Side-chain swaps in a minibinder against an AraC effector-binding domain

The target was an AraC effector-binding domain-containing protein from Bacillaceae, and the sequence used may be just one domain of it.

Target sequence: MSNGKLTISKPQIVELDEIKLAGRSCSTTMEQKDVKIPNMVEAFHVGDIQNISNRINAPSSYGMYIDPPNWDPDKDEFTWVAAVEVSSLEELPLGLEGKVIPAGRYASLRYNPVEHKELEPYSYLYRWIKESGYEQVGDFGFEYYEPFAGVNTEYTLYFPIK

Starting minibinder, 77 residues: QKRRYIRYTFFGGFYVFSAERFDRYYAKLEQILREARDSGEDVDIDDLVDEYAASGDDRYMFIFIYALLKLEREEEQ

Predicted structure:
Amino acid sequence: MSNGKLTISKPQIVELDEIKLAGRSCSTTMEQKDVKIPNMVEAFHVGDIQNISNRINAPSSYGMYIDPPNWDPDKDEFTWVAAVEVSSLEELPLGLEGKVIPAGRYASLRYNPVEHKELEPYSYLYRWIKESGYEQVGDFGFEYYEPFAGVNTEYTLYFPIK
Amino acid sequence: QKRRYIRYTFFGGFYVFSAERFDRYYAKLEQILREARDSGEDVDIDDLVDEYAASGDDRYMFIFIYALLKLEREEEQ
């Protein structure tokens, strides 16, 4: 009986099939992210999302970070993507990009920013992966929303592992 | 390829710092908490808050909370 308690959800290891995404991306420095990312995310959810006719699994959506090779967070940009799942990447609306979450093994953590506010989910999942004998891999991770509702959205955090 | 950086959230934003530094801070805090438990001494929260304040880095707060939660889960096993 742990529903609604202030206890932390346990991370899980899951195998995912490939996920095709259509979305808008924002390249930003760490200094500029708090202006640029929210502006892009709002534009996507307010406008772009309605033009994605081959969207599947609504109302779910995704937030994804992508880091460049040898990323120096003090100097280099990273990318944030706001996206929804689509059946095909072949005919995207103008201004939107296709992205792919690769099939494979992931660690996941369900996180509610209102109920779990004393826990920082990214570092928690990072440590859990190491202590479980897995290795976090890749230069990306993502948040899964059902649905996105702003900064208080409950989400599932995913990191690729091996 | 070794992970060089981790993300964390503070008050509505993402921040990053070195994975090596995070691992060292986590291990040090965990050691302090385990040594206090093994000796039967209470952890003095004011001393930990003072060390956090002296660090000048708000990111230490989440590392402390994480270490405490992990140790609590180990006691429940």

The site combined a target helix, carrying Y122, S123, Y124, Y126, R127 and K130, with the acidic loop residues E118 and E120 just before it and a neighbouring patch that included M30, K33, Y65, D67, W71 and P73. The binder faced it with two strands and two helices. Every structure and binding outcome here was computed, and none was measured. At each step, a script made one or more swaps in the incumbent, the best design up to that point.

The opening step changed the binder's R to W at position 7, F to W at 14 and D to Y at 23, and the predicted interface became much weaker. In the starting design, R7 on the first strand had rested against the target's Y65, W71 and Y122 and formed a salt bridge with D67. F14 on the second strand had touched K33, W80 and Y122, while D23 on the first helix paired with R127 and K130. The variant could not be placed reliably. Losing two charged partners was a plausible cause, but the three swaps could not be separated.

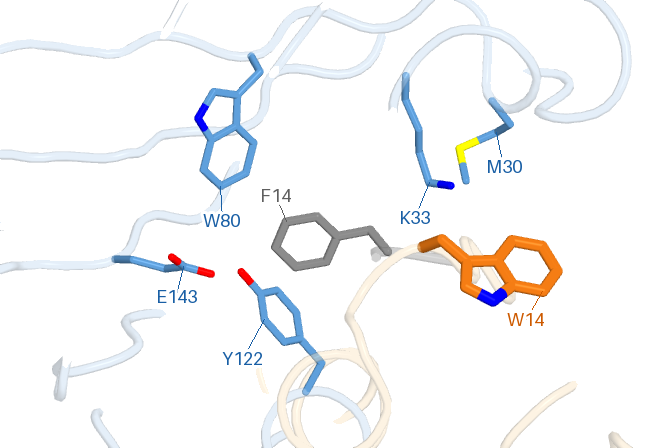
F to W at position 14, overlaid on the earlier pose near K33, W80 and Y122, with the old side chain gray, the new one orange and target residues blue. Throughout, dashed lines are the polar contacts of just the one model drawn; the text counts only contacts that most of the models share.

The next variant, with D to S at position 23, Y to F at 26 and F to M at 62, was predicted to bind far less avidly than the incumbent. Serine gave up the charge facing the target's R127 and K130, phenylalanine dropped a hydroxyl near R127, and methionine replaced a ring that had lain against E120 and S123. No dependable pose emerged, and no single swap could be blamed.

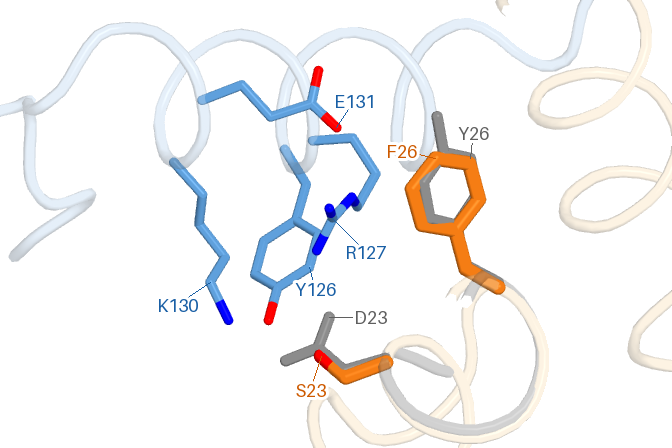
D to S at position 23 and Y to F at 26, overlaid on the earlier pose with target Y126, R127, K130 and E131.

After R to P at position 7 alone, predicted binding was far worse than the incumbent's. Although the new pose was uncertain, the chemistry suggested why. Arginine can lay its long side chain along aromatic rings and still reach the target's D67 with its charge. Proline offers neither that reach nor that charge, and it lacks the backbone NH that strands use for pairing.

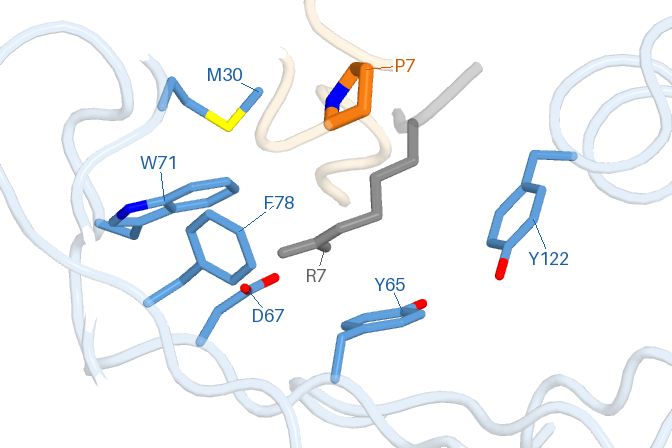
R to P at position 7, overlaid on the earlier pose among target Y65, D67, W71 and Y122.

The model said that G to D at position 13 weakened the interface. This glycine on the second strand had only grazed the target's K33 and D34. An aspartate might have been repelled by D34, though without a trustworthy pose that remained a guess.

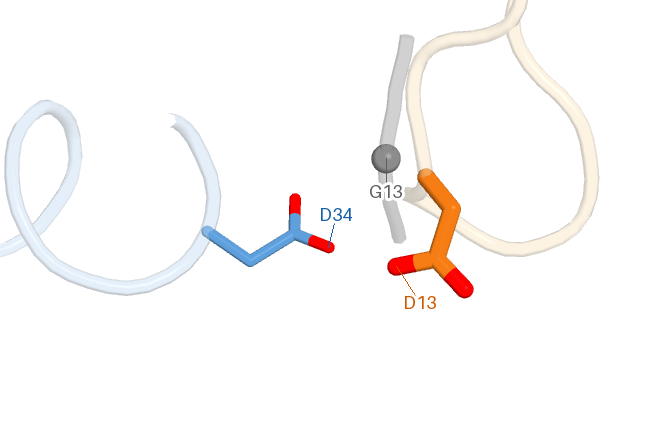
G to D at position 13, beside target D34.

Next came R to Y at position 4, which appeared in the model to impair binding. The arginine sat in the binder's opening loop and touched only the target's N70. That modest contact did not explain the loss, and the tyrosine variant had no settled pose to inspect.

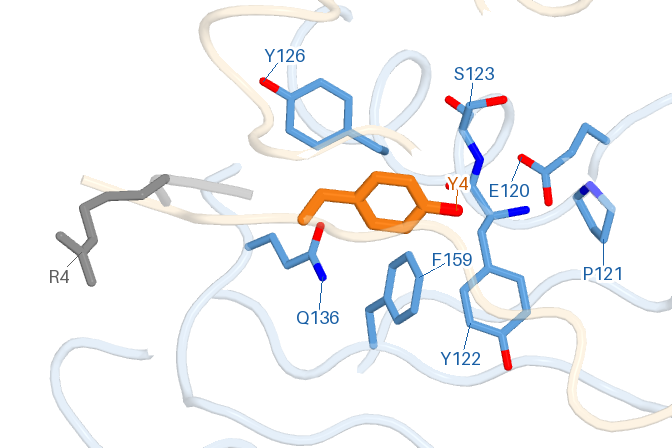
R to Y at position 4, overlaid on the earlier pose, with target residues including Y122, S123, Y126 and Q136.

With Y to R at position 26, I to T at 65 and Y to F at 66, the computed interface became much weaker. The original side chains had leaned on the target's R127, E118 and Y124, respectively. Arginine may have put like charges together near R127, and threonine offered less nonpolar surface, but the placement was unreliable and the effects were entangled. The starting design remained the incumbent.

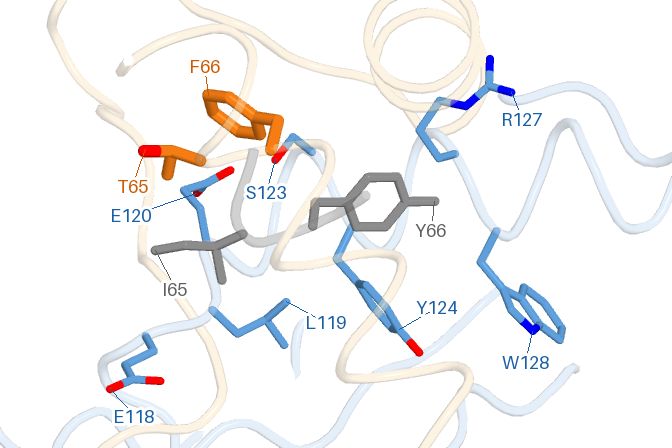
I to T at position 65 and Y to F at 66, overlaid on the earlier pose near target E118, L119 and Y124.

The variant with Y to M at position 8 was expected to bind far more avidly, and it became the incumbent. On the first strand, tyrosine had contacted the target's E120, whereas methionine reached both E120 and S123. The whole binder shifted. Its third helix brought F64 against E120 and both L68 and L71 against Y124, while F62 left E120, and the binder's E30 no longer sat close to the like-charged E131. I would infer that a slimmer, flexible side chain let the helix settle into a better fit.

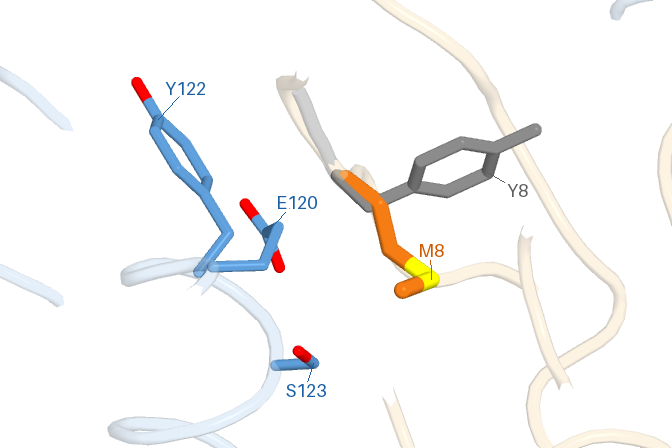
Y to M at position 8, with target E120, Y122 and S123.

Following F to R at position 14, computed binding was far worse than that of the new incumbent. The phenylalanine had lain against the target's K33 and made a backbone hydrogen bond to it. Arginine would bring a positive charge next to that lysine, a likely source of trouble, although no firm pose was available to confirm it.

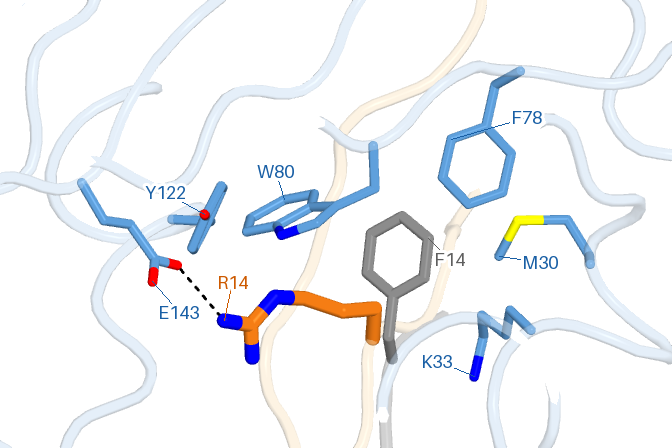
F to R at position 14, with target residues including K33, F78, W80 and Y122.

According to the model, R to W at position 4 weakened the interface. The arginine had been skimming the target's N70 and W71, while tryptophan lay against Y126, Q136 and V137. A few other contacts appeared too, but the binder's R3 lost its hold on Y126 and Q136 and its hydrogen bond to the backbone of G138. The large ring seemed to have displaced its neighbour. Both aromatic replacements at this position had now fared worse than arginine.

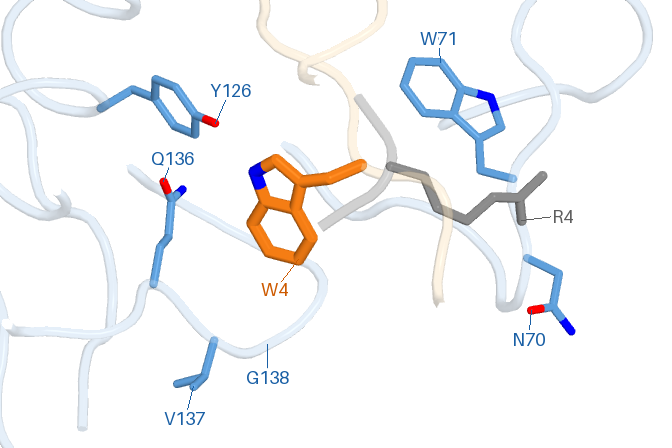
R to W at position 4, with target N70, W71, Y126, Q136, V137 and G138.

Then F to H at position 22 was modelled, and it appeared to impair binding severely. On the first helix, phenylalanine had nestled against the target's S123, Y126 and R127. Histidine kept all three neighbours and added a hydrogen bond to S123, but the pose moved. The binder's Y26 gained a hydrogen bond to R127, while D23 lost its salt bridge there, F64 left E120 and L68 left Y124. The new hydrogen bonds apparently could not make up for a smaller, more polar ring.

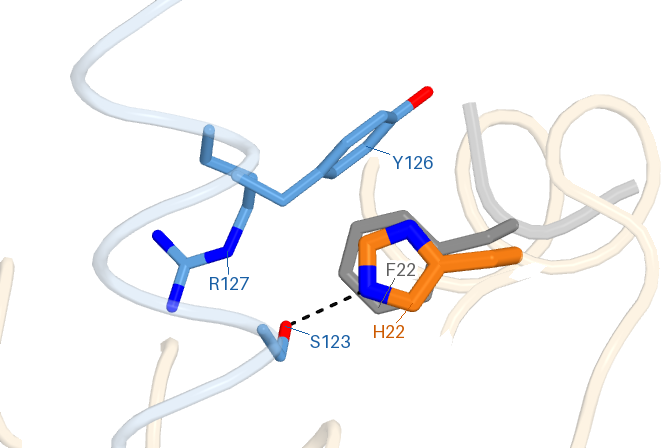
F to H at position 22, against target S123, Y126 and R127.

Under F to N at position 64, the predicted interface became stronger, and this swap was carried forward. The phenylalanine on the third helix had been pressed against two target glutamates, E118 and E120. Asparagine instead formed a hydrogen bond with S123, and the binder's F10 came into contact with E120. A small polar side chain probably suited this polar spot better than a hydrophobic ring did.

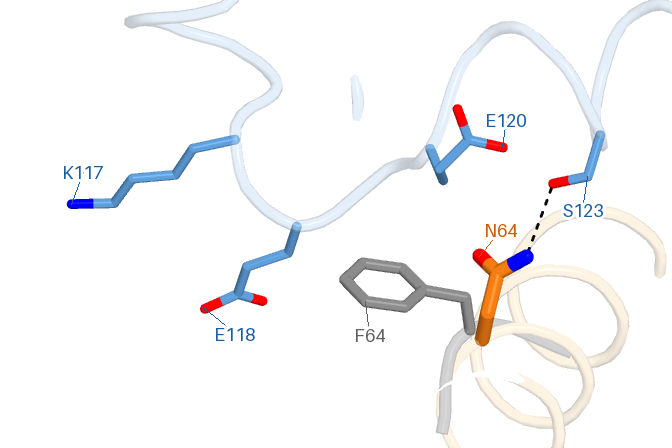
F to N at position 64, with target K117, E118, E120 and S123.

The variant carrying F to W at position 22 was predicted to bind less avidly than the incumbent. Tryptophan touched the same target residues, S123, Y126 and R127, so the contacts alone gave no explanation. Taken with histidine, the result suggested a place that fitted phenylalanine's size and wholly nonpolar ring.

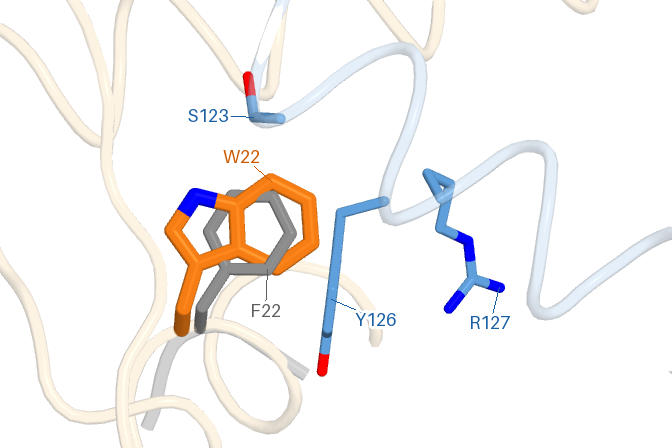
F to W at position 22, against target S123, Y126 and R127.

After R to P at position 3, F to M at 14 and A to N at 67, predicted binding was better, and all three swaps passed into the incumbent. Proline kept contact with the target's Q136 but gave up Y126 and the arginine's hydrogen bonds to V137 and G138. The binder's Q1 now made a backbone-to-backbone hydrogen bond with G138. Methionine preserved both interactions with K33 while letting go of W80 and Y122, and position 67 still only brushed E118. No one swap could claim the gain, but position 14 evidently did not require a ring.

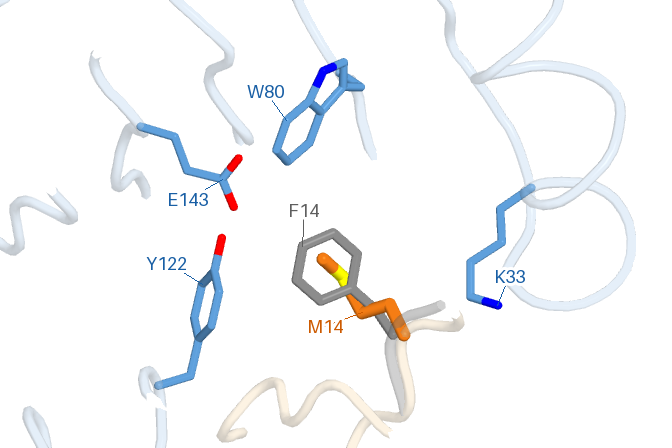
F to M at position 14, with target K33, W80, Y122 and E143.

The model said that K to L at position 70 left the interface about as strong as before. This third-helix lysine had paired with the target's E131 in the starting design, but by now it had no stable partner, and leucine found none either. The incumbent stayed.

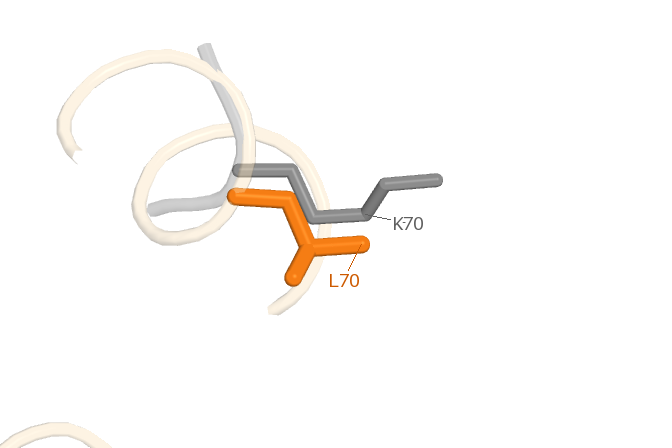
K to L at position 70, with no target residue close enough to be drawn.

Another step combined K to E at position 2, Y to W at 5 and L to H at 71, and modelled binding appeared essentially unaffected. Glutamate gained a salt bridge with the target's K130 but sat near the like-charged E135. Tryptophan kept W71 and P73 as neighbours and added a hydrogen bond to the backbone of W71, while histidine touched L119 as well as Y124. Elsewhere, the binder's P3 reached Y126, but its Q1 and E75 lost hydrogen bonds to G138 and Y124. Gains and losses may have cancelled, and the swaps were not kept.

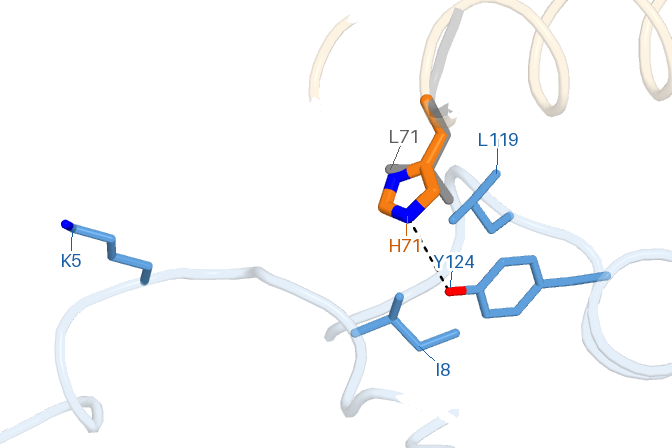
L to H at position 71, with target K5, I8, L119 and Y124.

With G to K at position 13, the computed interface became neither stronger nor weaker, so glycine stayed. It had no lasting target contact, whereas lysine touched the target's D34 without forming a salt bridge. Since a side chain could be accommodated here, the earlier setback with aspartate may have reflected its charge or shape.

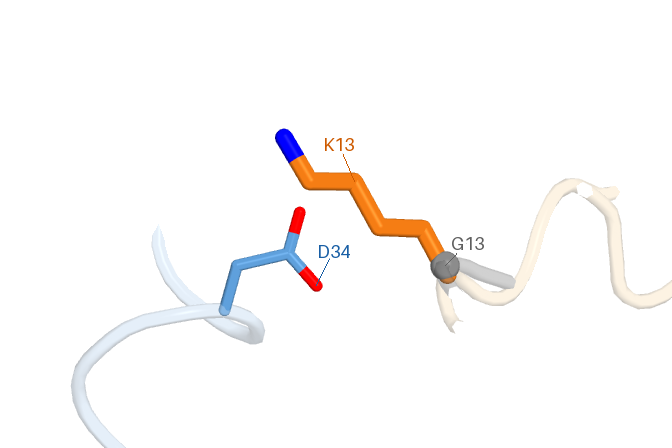
G to K at position 13, beside target D34.

The variant with P to V at position 3 was expected to bind about as well as the incumbent, and did not replace it. Valine kept the contact with the target's Q136 and added V137, suggesting that either compact, nonpolar residue could serve in this loop.

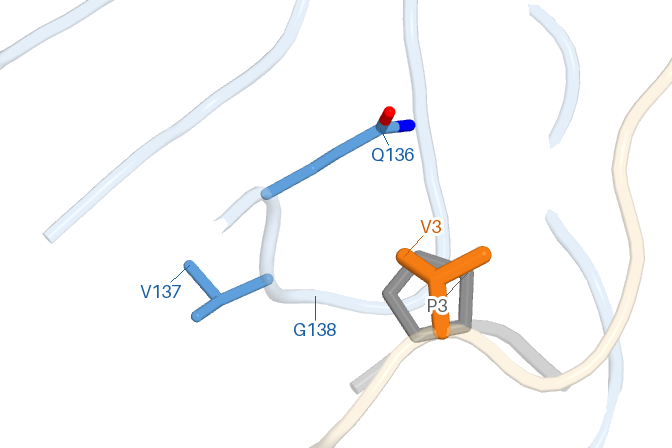
P to V at position 3, with target Q136, V137 and G138.

The best design overall therefore carried R to P at position 3, Y to M at 8, F to M at 14, F to N at 64 and A to N at 67. Its interface was confidently modelled, and its predicted binding was far better than at the start.

Final sequence: QKPRYIRMTFFGGMYVFSAERFDRYYAKLEQILREARDSGEDVDIDDLVDEYAASGDDRYMFINIYNLLKLEREEEQ

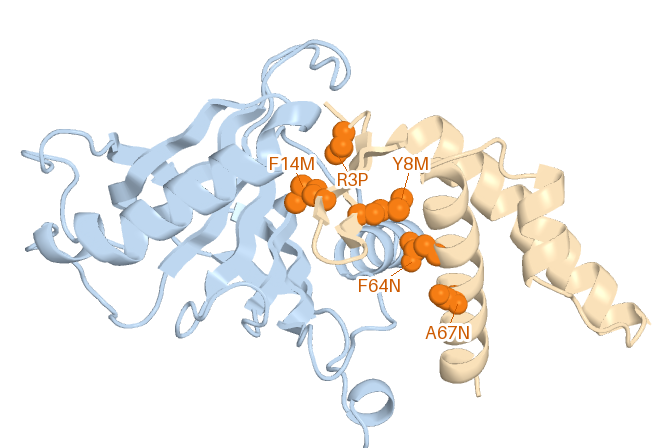
The final complex, with the target pale blue, the binder pale orange and side chains that differ from the start as orange spheres.

So what did this target want? On the binder's strands, the predictions favored keeping arginine at position 7, among the target's aromatic rings and paired with D67, and placing flexible methionine at 8, against E120 and S123. Position 14 accepted an uncharged, nonpolar side chain beside K33. On the helices, they favored phenylalanine at 22 and a small hydrogen-bonding asparagine at 64, with leucines at 68 and 71 resting on Y124. Aspartate at 23, facing K130, and tyrosine at 26, against R127, also looked worth keeping, though they were only changed in combinations.

The predictions argued against proline at binder position 7, aromatic rings at 4, aspartate at 13, arginine at 14, and histidine or tryptophan at 22. Positions 3 and 70 allowed some freedom. Added contacts alone were a poor guide, and the favored side chains seemed to be those that suited their surroundings and let the rest of the binder sit well.